Interviewer: We start with an 82-residue minibinder against a DUF2326 domain-containing protein from Yersinia, possibly a single domain of it.

The target sequence is: MPRIENMNFITASYGDFIFHRLDFSIDDHDFIIIFSEVVMLDNGGTSSFSNDDVGFIIPANTYEVKFDRAENFRNDLYFELPTAEYSKLGYQSLMRLGNALNIIITNHYNKFKPRAYLSVAINTRLKMFYDRLCENQDFDIPVEIKIDIGEGGRGYAIKTPRFYDTTA

The starting binder is: MSEEEKERELIRIGIKILKRSLDQLAKRENLTEEDVKKIAKNAEEYAEHKSKYPRFEPLSKEEIFVIKRLYDIIKEEEAKLQ

How does it sit?

Designer: Every structure and outcome here is computed by a model that judges predicted interfaces, and none is measured. The binder's first and third helices cover a largely hydrophobic face of the target's strands, including Tyr14, Phe17, Phe19 and Ile34. They also reach the target loop around Leu41 to Ser48, and the first helix meets another loop carrying Tyr78 and Phe79.

Interviewer: The first round changes the binder by E77R. What happens?

Designer: Glu77, in the third helix, rests against target Tyr14. The calculation is indifferent to the change, so the starting design remains the current lead. Arginine keeps that contact, which suggests the ring accepts a long side chain of either charge.

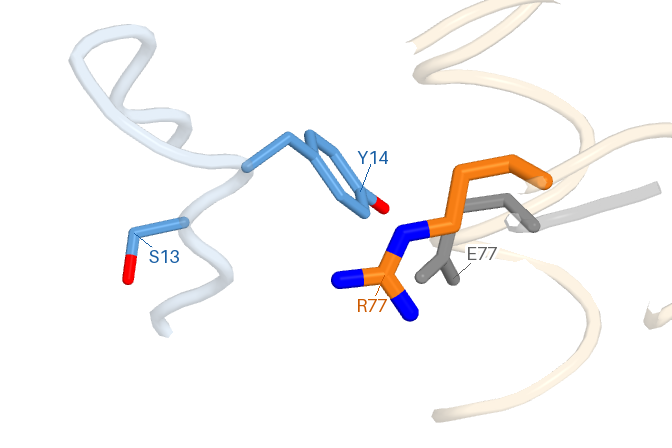
E77R beside target Ser13 and Tyr14, with the old side chain in gray, the new one in orange and target residues in blue. Here and below, any dashes link polar atoms that lie close in one sampled model; the text goes by what most predictions agree on, which may be fewer bonds.

Interviewer: What about K16R?

Designer: The binder's Lys16, in the first helix, lies against target Tyr78 and Phe79. The result is a tie, and lysine stays. Arginine retains Tyr78 but not Phe79, and its broader charged tip seems to add nothing.

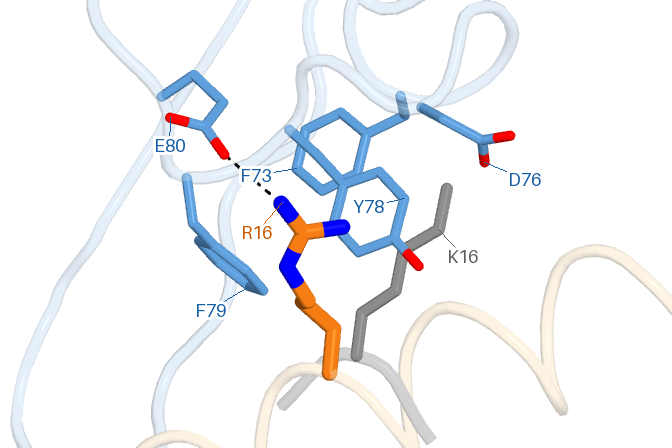
K16R among target Asp76, Tyr78, Phe79 and Glu80.

Interviewer: And L10M?

Designer: Leu10, in the binder's first helix, only grazes target Ile10, Tyr14 and Arg21. Methionine is favored by the calculation, and this variant becomes the current lead. Its contacts are also faint, with target Ala12, Tyr14 and Arg21, so they hardly explain the gain. An unbranched, flexible chain may settle more easily against the strands.

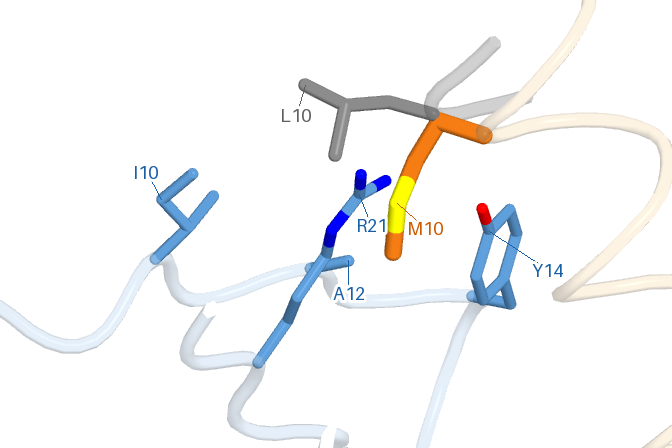
L10M near target Ile10, Ala12, Tyr14 and Arg21.

Interviewer: How does K6L fare on that background?

Designer: Lys6, early in the same helix, has no lasting contact with the target. The change comes out neutral and is not kept. Leucine just brushes target Arg21, probably too little contact for a hydrophobic group to pay off.

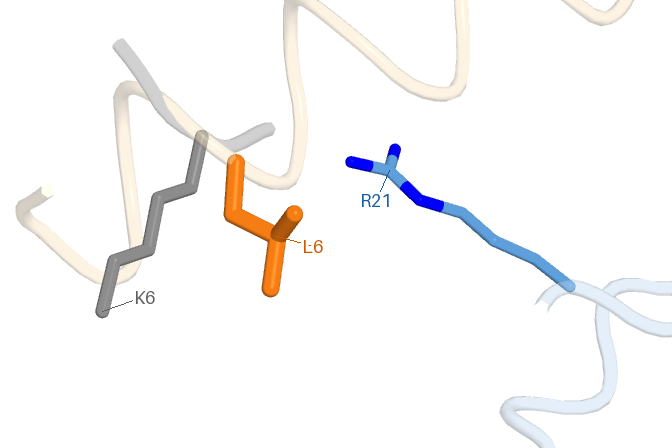
K6L beside target Arg21.

Interviewer: What does I73W do?

Designer: Ile73, in the third helix, leans on target Tyr14 and Phe17. The calculation has no preference, so isoleucine remains. Tryptophan touches both rings and adds target Gly15, but binder Arg69 loses its contact with Phe17. The larger side chain may simply trade one contact for another.

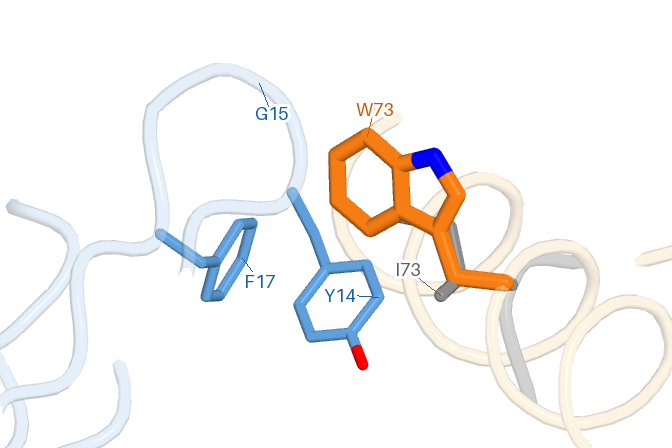
I73W with target Tyr14, Gly15 and Phe17.

Interviewer: And L70M, one turn away?

Designer: The binder's Leu70 sits against target Phe17. This variant ranks level with the current lead and is set aside. Methionine keeps Phe17 and reaches target Thr46, while binder Ser21 loses Thr46 and binder Leu18 loses target Tyr14. Gains and losses plausibly cancel.

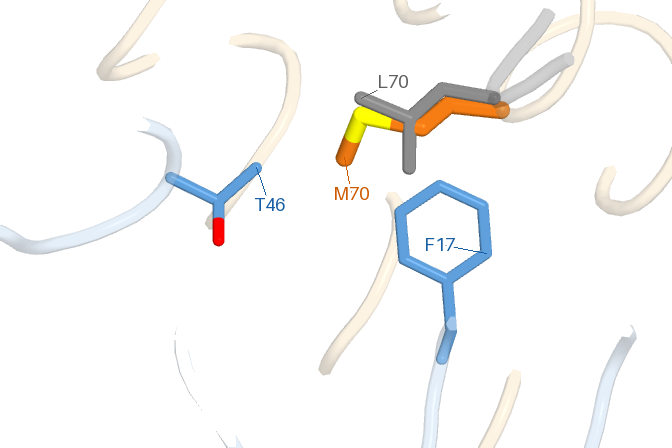
L70M with target Phe17 and Thr46.

Interviewer: What comes of I17H?

Designer: Ile17, in the first helix, nestles against target Phe19 and Ile34. Histidine is disfavored by the calculation, so isoleucine stays. The new ring touches the same pair and even forms a hydrogen bond to target Ser36. Burying a polar group among hydrophobic neighbors likely costs more than that bond returns.

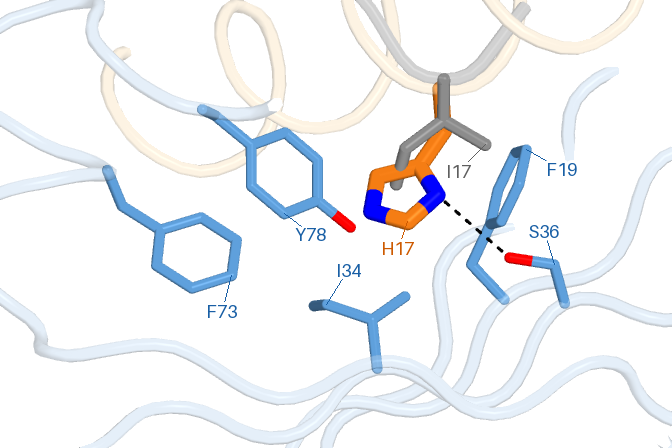
I17H among target Phe19, Ile34, Ser36, Phe73 and Tyr78.

Interviewer: How about R20P?

Designer: The binder's Arg20 lies along target Phe79. The change is neither favored nor disfavored, and is not carried forward. Proline gives up that contact and only skims target Lys66. It usually strains a helix, and the contacts do not clearly explain why it is tolerated here.

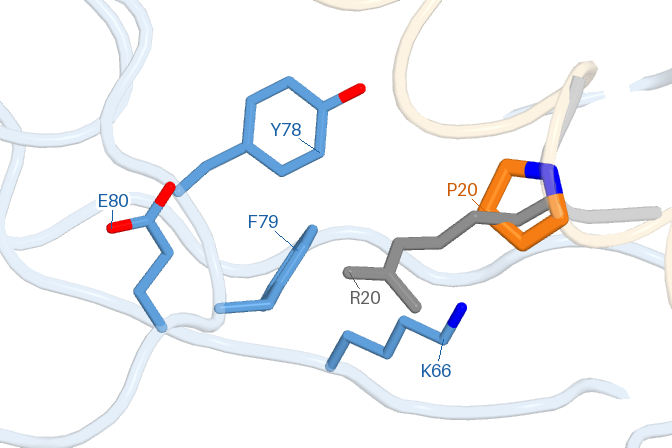
R20P near target Lys66, Tyr78, Phe79 and Glu80.

Interviewer: Back at binder position 16, what about K16Q?

Designer: In the current lead, Lys16 touches target Tyr78 and forms a salt bridge with target Glu80. The calculation rates glutamine about equally, so lysine stays. Glutamine keeps Tyr78 and hydrogen-bonds to target Asp76 and the backbone of target Phe73. With lysine, arginine and glutamine ranking alike, positive charge appears optional here.

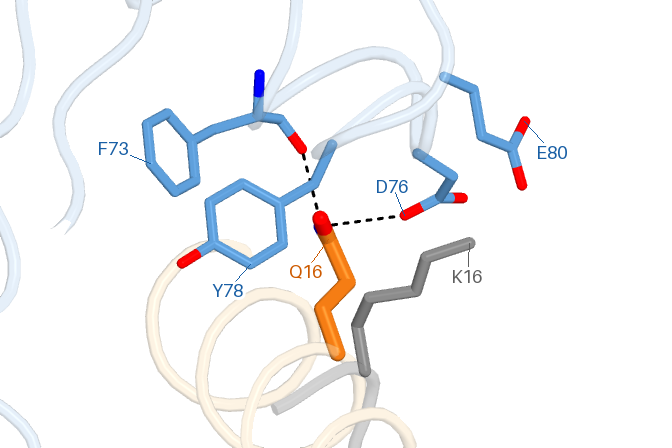
K16Q among target Phe73, Asp76, Tyr78 and Glu80.

Interviewer: What happens with Q24N?

Designer: Gln24, further along the first helix, touches target Ser48 and hydrogen-bonds to it. The calculation favors asparagine, which joins Met10 in the current lead. It bonds to the backbone of target Thr46 and Ser47 and rests against Ser47, while binder Leu25 gains contact with target Gly45 and Thr46. The shorter amide probably lets this loop lie closer to the helix.

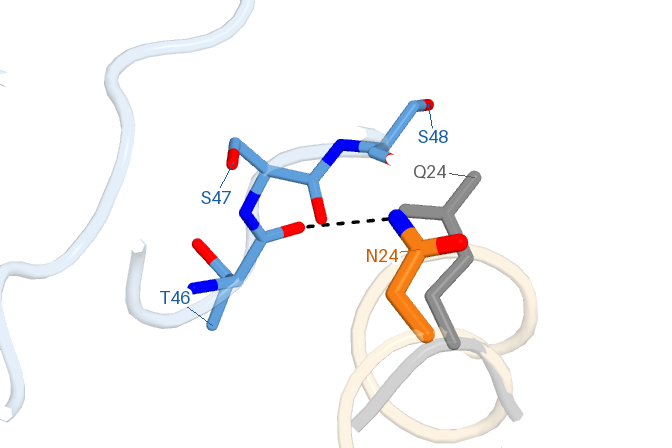
Q24N beside target Thr46, Ser47 and Ser48.

Interviewer: And G14A?

Designer: The binder's Gly14, in the middle of the first helix, scarcely reaches target Tyr14 and Phe19. Alanine is favored by the calculation and is carried forward. Its methyl group meets both rings. Nearby, binder Met10 gains contact with target Tyr14 and Ile34, and binder Ile11 with Tyr14. Alanine likely fills a small gap, and may also steady the helix, since it adopts that shape more readily than glycine.

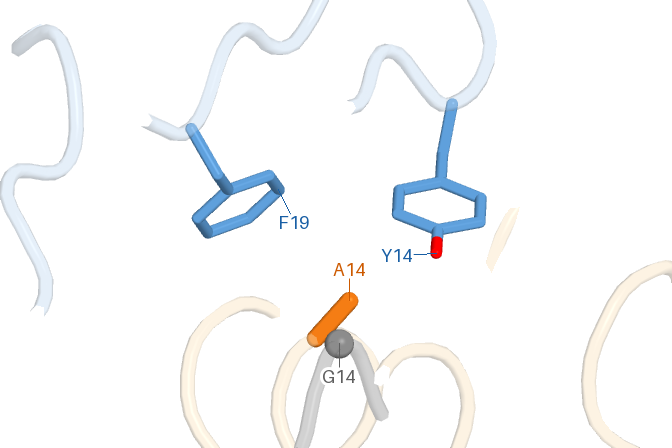
G14A with target Tyr14 and Phe19.

Interviewer: M10L puts the original residue back. How does that compare?

Designer: Met10 now spans target Ala12, Tyr14, Phe19, Arg21 and Ile34. The reversal is disfavored, and methionine stays. Leucine retains only Arg21, and binder Ile11 loses Tyr14. This agrees with the earlier round, and suggests that the branched side chain cannot extend across the patch as methionine does.

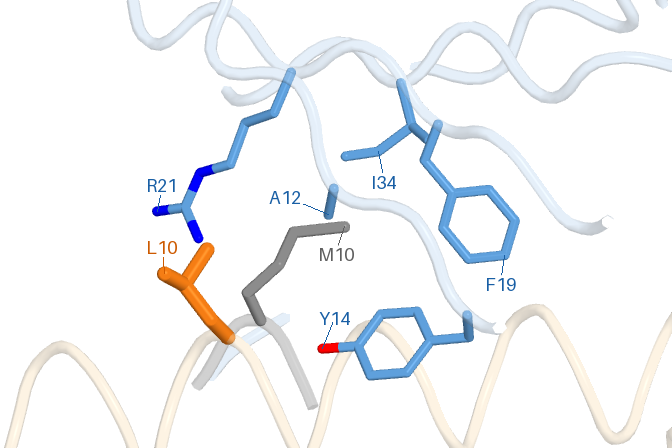
M10L among target Ala12, Tyr14, Phe19, Arg21 and Ile34.

Interviewer: What about R8K?

Designer: The binder's Arg8 makes no persistent contact with the target. The calculation sees no real difference, and the current lead stands. Lysine makes none either, so this looks like an exchange of similar charges outside the interface.

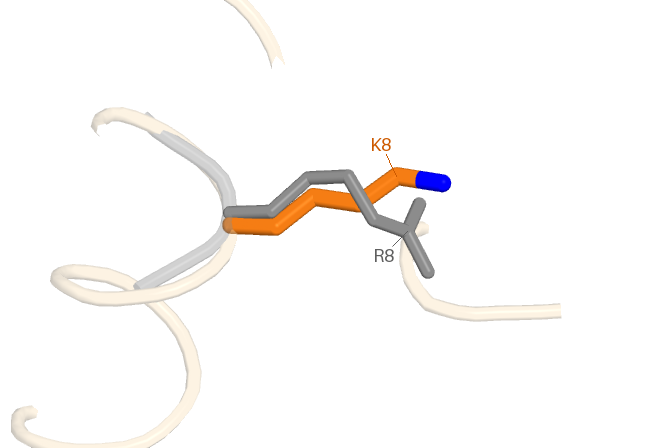
R8K on the binder, with no target residue near enough to be drawn.

Interviewer: How does R28S turn out?

Designer: Arg28, late in the first helix, hydrogen-bonds to the backbone of target Asn43, Gly45 and Ser47, and touches Asn43 and Ser50. The round ends even, so arginine remains. Serine only grazes target Asn43, Gly44 and Gly45, and binder Glu29 and Glu63 lose their bonds to Asn43. However, binder Leu25 gains a bond from its own backbone to that of Gly45. The loop may resettle enough to compensate.

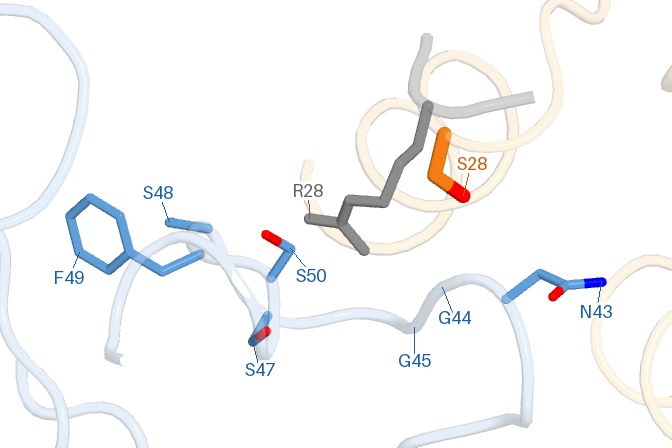
R28S beside target Asn43, Gly44, Gly45, Ser47 and Ser50.

Interviewer: And L18Y?

Designer: Leu18, in the first helix, rests on target Phe17 and Phe19. Tyrosine is strongly disfavored by the calculation and is dropped. It touches both rings and adds target Tyr14, but binder Met10 loses Tyr14 and Ile34, and binder Ile11 loses Tyr14 too. The bulky ring with its polar hydroxyl probably crowds a patch that already fits closely, disturbing its neighbors.

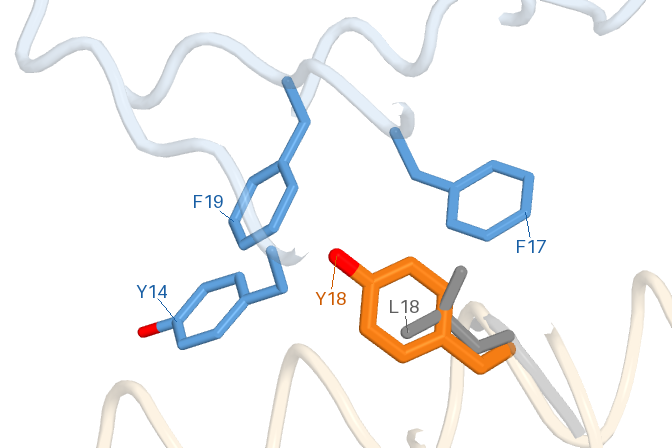
L18Y with target Tyr14, Phe17 and Phe19.

Interviewer: What does M10Y give?

Designer: Met10 still covers target Ala12, Tyr14, Phe19, Arg21 and Ile34. The calculation disfavors the change, so methionine is retained. Tyrosine contacts target Ile10 and Arg21 and leaves the rest of the patch. As with leucine, the likely problem is shape, because a rigid ring cannot follow the path of a slender chain.

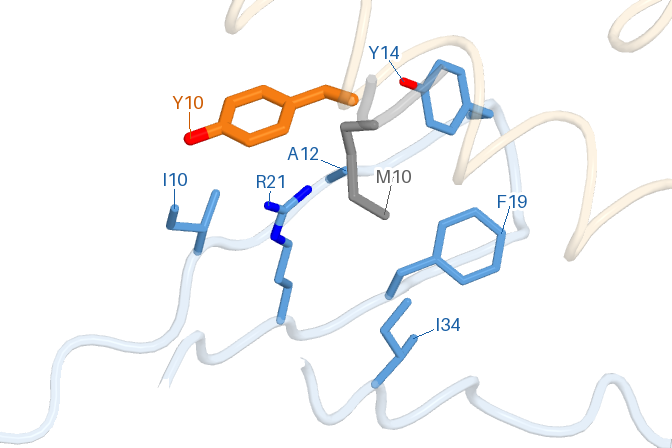
M10Y among target Ile10, Ala12, Tyr14, Phe19, Arg21 and Ile34.

Interviewer: How about R12G?

Designer: The binder's Arg12 has no stable partner on the target. The outcome is neutral, and the change is left out. Glycine comes just within reach of target Tyr78, while binder Lys16 and Ile17 lose target Phe79. Those particular contacts seem to carry little weight.

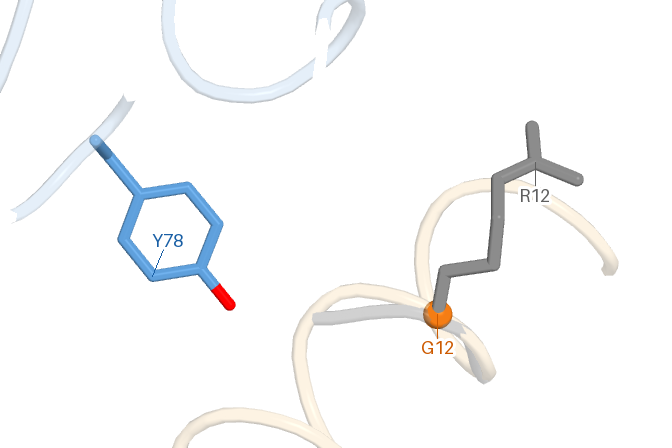
R12G near target Tyr78.

Interviewer: And I11L?

Designer: Ile11, in the first helix, touches target Tyr14. The calculation ranks the two alike, so isoleucine stays. Leucine meets the same ring, which suggests that either branching pattern serves here.

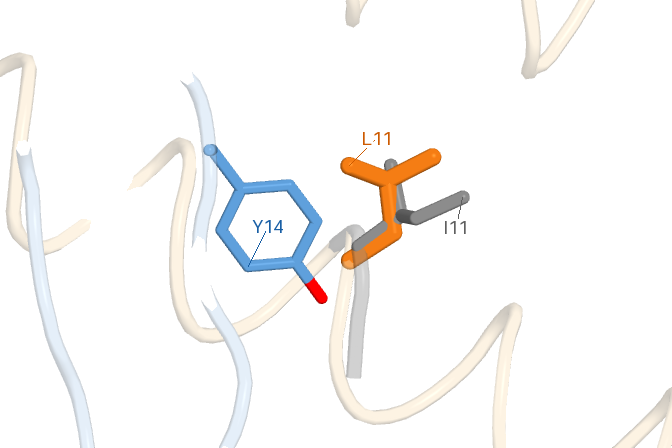
I11L beside target Tyr14.

Interviewer: Which design ranks best overall?

Designer: It is the one carrying L10M+Q24N+G14A. The calculation favors it by a wide margin over the start, and its interface is predicted with confidence.

Its sequence is: MSEEEKEREMIRIAIKILKRSLDNLAKRENLTEEDVKKIAKNAEEYAEHKSKYPRFEPLSKEEIFVIKRLYDIIKEEEAKLQ

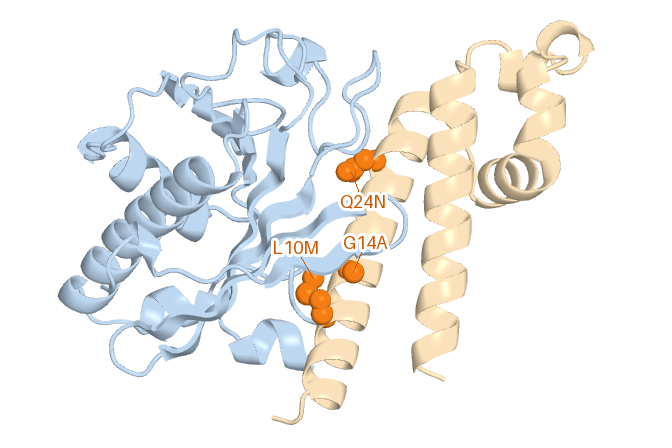
The whole final complex, with the target in pale blue, the binder in pale orange and the side chains that differ from the start as orange spheres.

Interviewer: What does this target want from a binder?

Designer: The predictions favor a closely fitted hydrophobic stripe on the first helix, facing target Tyr14, Phe17, Phe19 and Ile34. On the binder, that means flexible methionine at 10, small alanine at 14, and aliphatic side chains at 17 and 18. At binder position 24, they favor a short amide that can bond to the backbone of the target loop.

The third helix adds hydrophobic cover through Val66, Leu70 and Ile73, with some latitude at 70 and 73. Binder Glu9 forms predicted salt bridges with target Arg21 and Arg74, and binder Arg69 with target Asp16, though no round tests their worth. The changes tried at charged binder positions 6, 8, 12, 16, 20, 28 and 77 make little difference.

The residues to avoid, by these predictions, are histidine at 17, leucine or tyrosine at 10, and above all tyrosine at 18. An extra contact or hydrogen bond is a poor guide by itself, and the calculation appears to favor side chains that suit the local polarity and leave their neighbors well seated.